Client: The target is an AfsR/SARP family transcriptional regulator from the Terrabacteria group, possibly just one domain of it. The binder is a nanobody, numbered sequentially rather than by an antibody scheme.

Target sequence: HETVIAEIERALRAAPLREQLWGQLMIALDRSHRTADAVVAFRRAEAVLRTELGVAPSRYLRDIEASLYTGTVNRAVSLVAM

Starting nanobody: QVQLQESGGGSVQAGGSLRLSCVASGSIFSIDYMDWYRQAPGKQRELVAGINSNGYTFYGDFVKGRFTISRDNAKNTVYLQMDSLKPEDTAVYYCAARIRVGGSDGDLYWGHGTQVTVSS

This is the structural model for those sequences.
């Protein structure tokens, strides 16, 4: 698990605009019981995409974000907060 | 229009404390989250702390319990209490927030930054 995360992080340093890599990182962190770090990863991805490309994260990343949010807070409450 | 305004920066001695504030103002329907970032000269901008709309908080690894993020929902204000400051904390600190103005998904807004300088 830790080796996979480190490999994805290295890949992201070379290609920080690749949303698939950010999604893989978020999933790997969450599966390693590091959900807070996965939320951090999403915040970094959103900041990079908006700063460098001027675009919002795709539906792919937003769906992963939503799944992390459900896992860290009451599922019904977190969806209404939108 | 939406604006983020940071305040509370300044110069302190190592071991000292500062409290940063960031106020969101304008036509705000809701705030999804508010975060603090920092950027030192020659370094990449890095996430310091964040707080979600439900009050969940998280911190960058380097914080190690020295900083505390909090929020006053009534004032659309986020705070960063910074204790046990070190010279390596010297940076411009930026507020960022994902804010919904209308019925859309919300956009990311940035403040202008406030300088924090920690001398040894």

What is the site like?

Consultant: It is helical, with hydrophobic residues such as V39, V40 and Y69 beside the charged R43, E46, R50, R62 and E65. All structures and outcomes here are computed, not measured, with each mutation judged from a prediction of the interface.

Client: Taking the starting nanobody as the current lead, what does N to D at position 52 do?

Consultant: It ranks far lower. In CDR2, N52 hydrogen bonds to the target's R43. Aspartate might seem a natural partner for arginine, but the variant has no reliable pose. Its charge may sit badly near the target's E65.

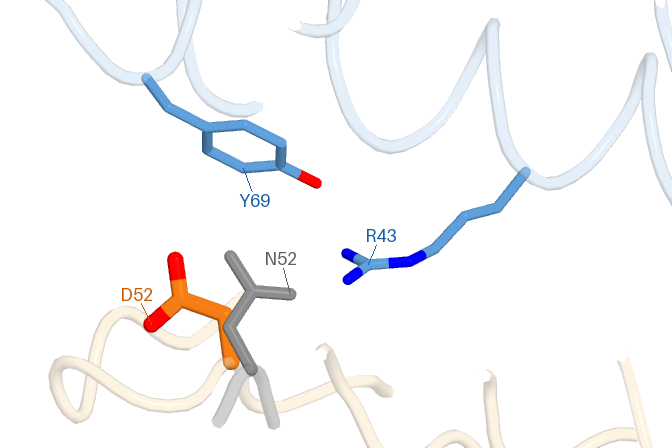
N to D at position 52 near R43 and Y69, with the old side chain gray, the new one orange and target residues blue. In every panel, a dashed line is a polar contact in that particular model; the text goes by what most predictions agree on, which may be fewer bonds.

Client: And R to W at position 100, in CDR3?

Consultant: That is predicted to weaken binding. R100 lies near the target's R62, so removing a like charge looks helpful, yet the tryptophan variant cannot be placed with confidence. The contacts don't explain the loss.

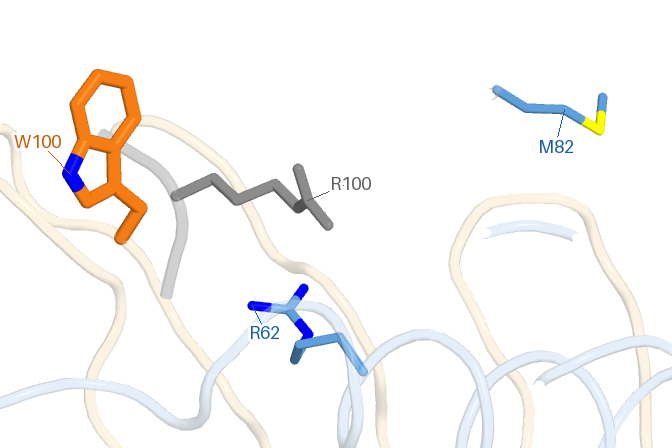
R to W at position 100, with target R62 and M82.

Client: What about D to S at position 107?

Consultant: The variant ranks lower. D107, in CDR3, forms a salt bridge with the target's R50. The new pose is uncertain, but neutral serine cannot supply that charge pairing.

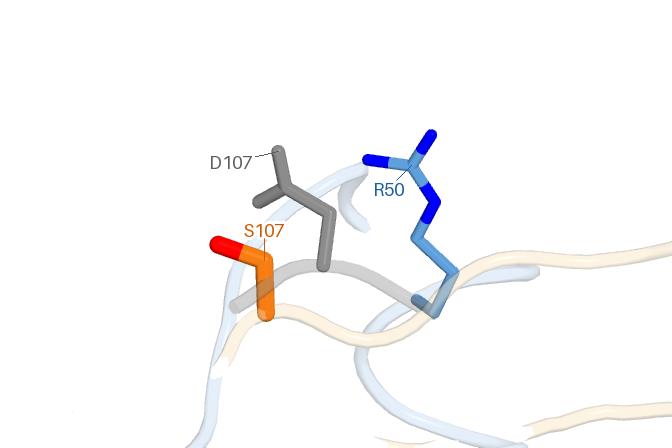
D to S at position 107, with target R50.

Client: And D to E at position 107?

Consultant: This is also predicted to be damaging, with no dependable pose. Glutamate keeps the charge but adds a carbon. Taken with serine, it suggests that pairing with the target's R50 depends on both charge and reach.

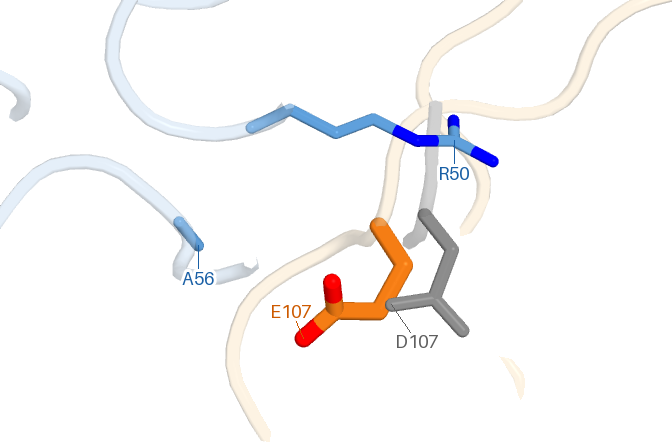
D to E at position 107, with target R50 and A56.

Client: How does R to D at position 98 fare?

Consultant: It is predicted to weaken binding greatly. Although near the target's R62, this CDR3 arginine forms salt bridges with the target's E46 and E65. Aspartate would probably turn that attraction into repulsion, and no clear pose emerges.

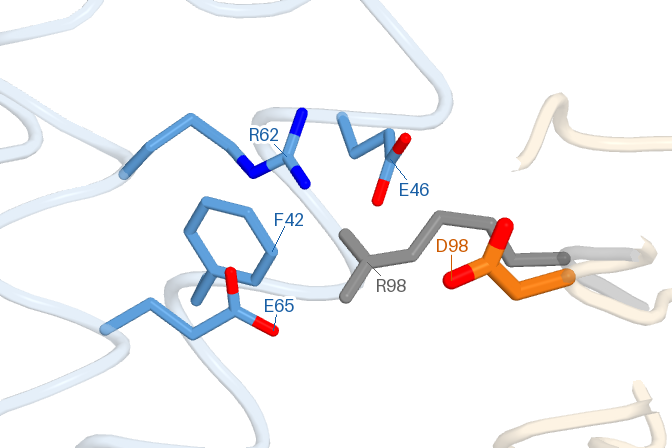
R to D at position 98, overlaid on the lead's pose, with target F42, E46, R62 and E65.

Client: What happens with G to W at position 50?

Consultant: It ranks much lower. G50, in CDR2, only grazes the target's R43. The variant's placement is unresolved, but a large indole ring plausibly crowds a spot where glycine leaves room.

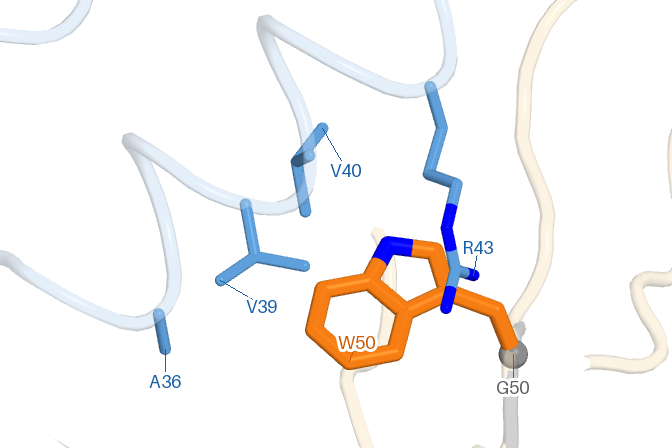
G to W at position 50, overlaid on the lead's pose, with target A36, V39, V40 and R43.

Client: And Y to R at position 33, in CDR1?

Consultant: The prediction is that it is severely damaging. Y33 rests against the target's R43 and hydrogen bonds to its E46. Arginine would give up the ring and bring positive charge beside R43, a possible reason, though there is no trustworthy pose to check.

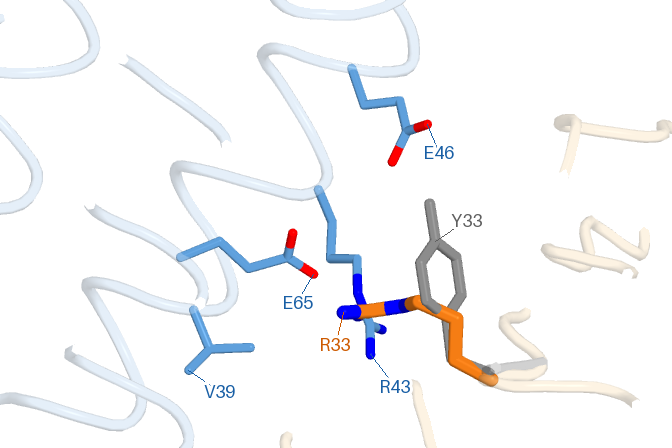
Y to R at position 33, overlaid on the lead's pose, with target V39, R43, E46 and E65.

Client: What of G to S at position 106?

Consultant: It ranks lower, and its pose is uncertain. G106 just brushes the target's R50. CDR3 may need a backbone shape here that glycine adopts more easily.

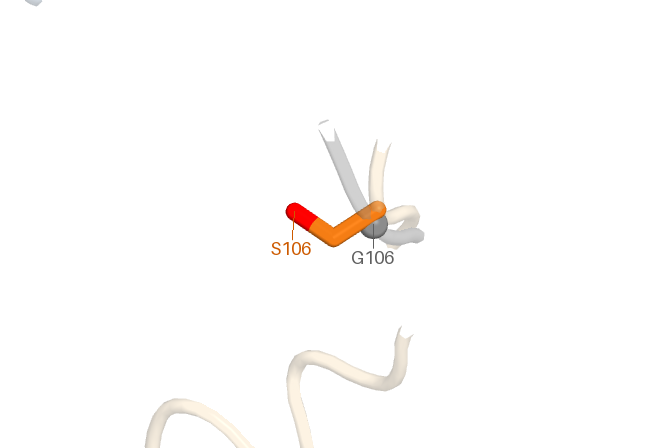
G to S at position 106, with no target residue close enough to draw.

Client: How about Y to W at position 56, in CDR2?

Consultant: It is predicted to be tolerated, ranking about level. Y56 makes only glancing contact with the target's A36, whereas tryptophan lies against the target's Y69 and T72. That packing brings no net gain, so the current lead stays.

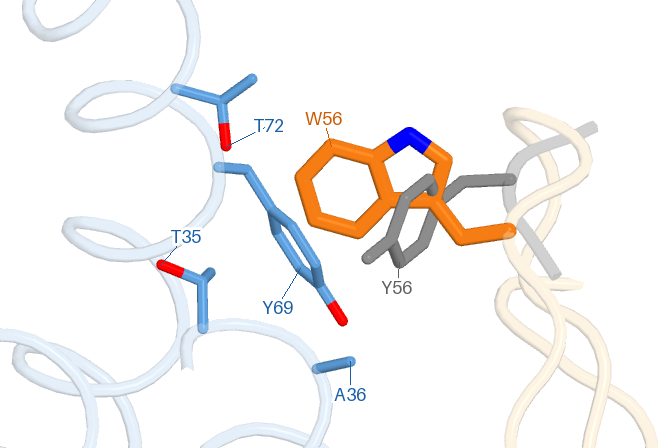
Y to W at position 56, with target T35, A36, Y69 and T72.

Client: And N to L at position 54?

Consultant: Binding is predicted to weaken. N54, in CDR2, lightly touches the target's Y69. Leucine could in principle pack on that ring, but no convincing pose appears. This position may prefer a polar side chain.

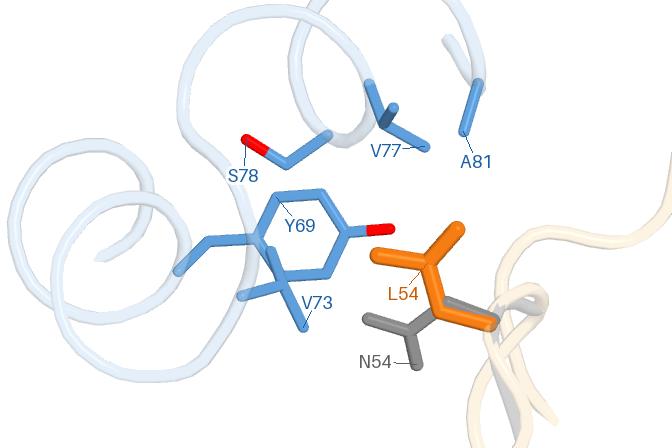
N to L at position 54, overlaid on the lead's pose, with target Y69, V73, V77, S78 and A81.

Client: What does Y to F at position 56 give?

Consultant: It ranks higher and becomes the current lead. Where tyrosine only skims the target's A36, phenylalanine settles against A36, V39 and T72. A compact, nonpolar ring seems to suit this largely hydrophobic patch better than tyrosine or the bulkier tryptophan.

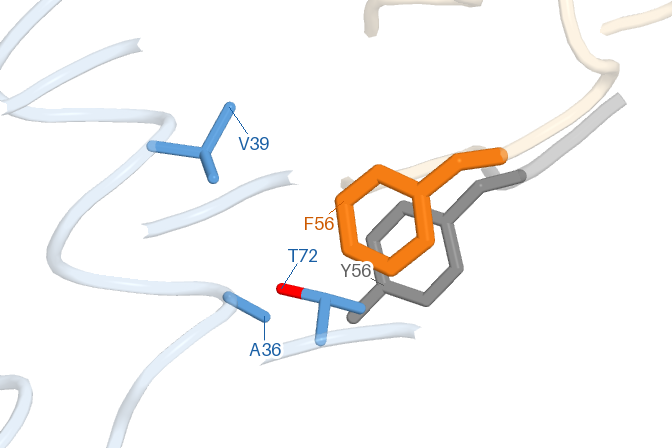
Y to F at position 56, with target A36, V39 and T72.

Client: With F56 carried forward, what about D to K at position 105?

Consultant: It ranks below the current lead. Both side chains make only marginal contact with the target's R62, while the binder's L108 loses its packing on the target's A47. Positive charge near R62 may unsettle CDR3.

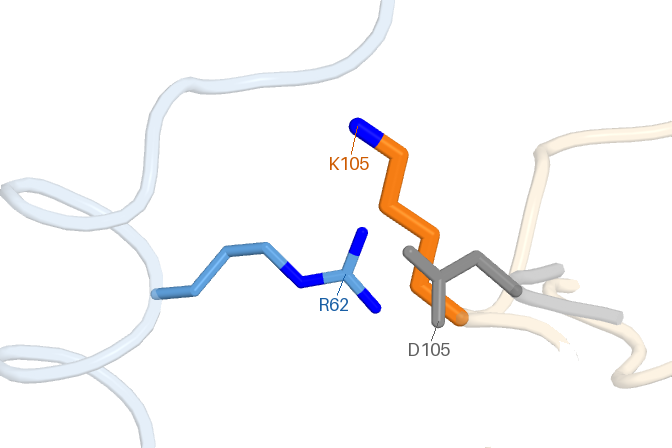
D to K at position 105, with target R62.

Client: And N to Y at position 52?

Consultant: It is predicted to strengthen binding greatly and becomes the current lead. N52 hydrogen bonds to the target's R43 and, in the F56 design, packs on its Y69. Tyrosine keeps both interactions, adds packing on the target's V39 and E65, and hydrogen bonds to E65. An uncharged ring with a hydroxyl appears to serve this mixed surface in a way aspartate cannot.

Other contacts shift too. The binder's D32 gains a salt bridge with the target's R62, N54 hydrogen bonds to the backbone of the target's Y69, and F56 trades the target's A36 for Y69. The binder's Y37 loses a hydrogen bond to the target's R43 backbone, and L108 comes off the target's A47.

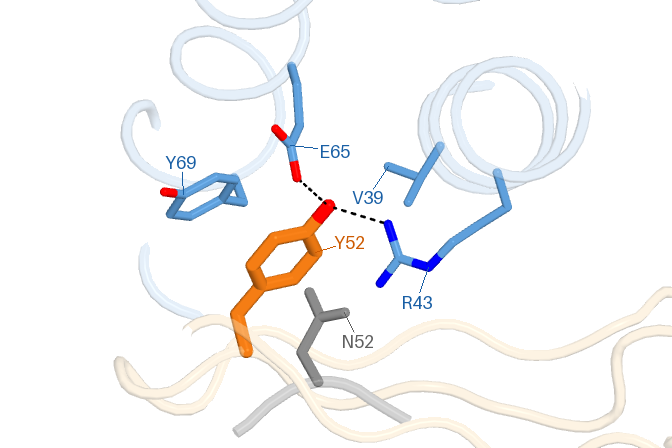
N to Y at position 52, with target V39, R43, E65 and Y69.

Client: Keeping Y52 and F56, what does S to G at position 104 do?

Consultant: The ranking is essentially unchanged. Neither residue makes steady contact with the target from this part of CDR3, and the current lead keeps its serine.

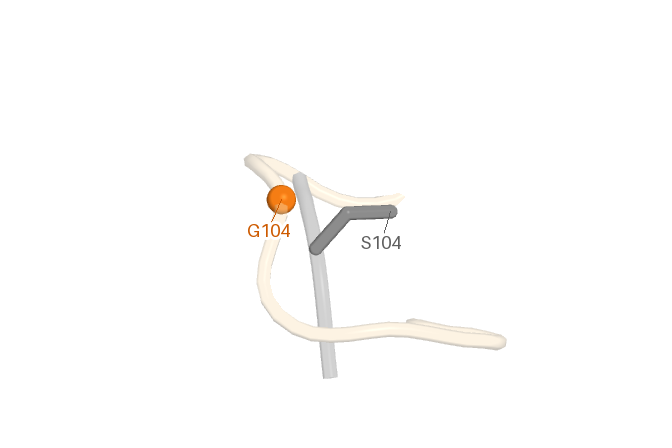
S to G at position 104, with no target residue close enough to draw.

Client: What about R to N at position 98?

Consultant: It ranks far lower, with no reliable pose. In the current lead, R98 pairs with the target's E46 and E65 and packs on its R62. Since neutral asparagine and acidic aspartate both fare badly, the long, positive side chain itself probably matters.

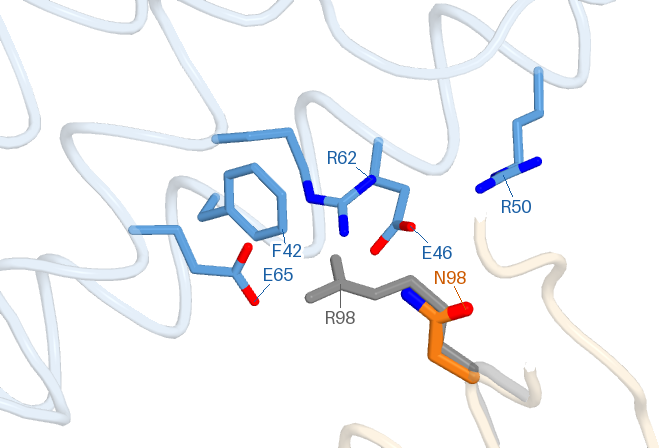
R to N at position 98, overlaid on the lead's pose, with target F42, E46, R50, R62 and E65.

Client: And V to E at position 101?

Consultant: That is predicted to be highly damaging. V101 has no consistent target contact and the variant's pose is uncertain, so the contacts offer no explanation. An effect on the shape of CDR3 is possible.

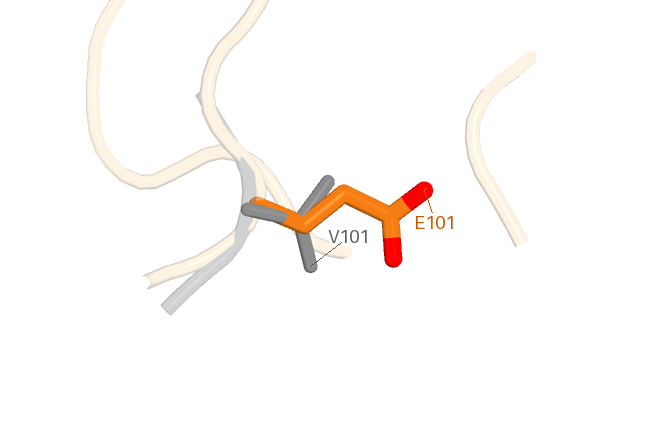
V to E at position 101, overlaid on the lead's pose, with no target residue close enough to draw.

Client: Which design is best overall?

Consultant: The one with Y to F at position 56 and N to Y at position 52. It ranks far higher than the start, though confidence in its predicted interface is only moderate.

Final nanobody: QVQLQESGGGSVQAGGSLRLSCVASGSIFSIDYMDWYRQAPGKQRELVAGIYSNGFTFYGDFVKGRFTISRDNAKNTVYLQMDSLKPEDTAVYYCAARIRVGGSDGDLYWGHGTQVTVSS

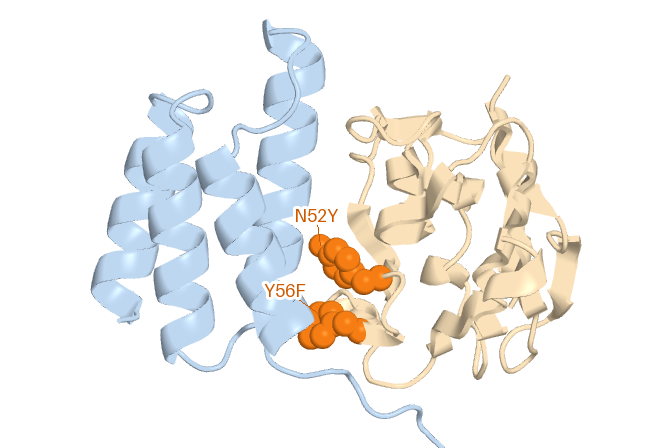
The final complex, with the target pale blue, the binder pale orange and the changed side chains, Y52 and F56, as orange spheres.

Client: So what does this target want from a binder?

Consultant: The predictions favor aromatic side chains over the target's V39, V40, R43 and Y69: a hydrogen-bonding tyrosine at binder position 52, phenylalanine at 56, and the original Y33. The binder's F58 and L47 also pack there, and its D35 pairs with R43, although these positions are untested. Charges should be matched, with arginine at 98 for the target's E46 and E65, and aspartate at 107 for its R50.

They favor keeping the binder's G50, G106 and polar N54, and avoiding acid at 52, 98 or 101, positive charge at 33 or 105, and tryptophan at 50 or 100. Even CDR3 residues with little direct contact can matter.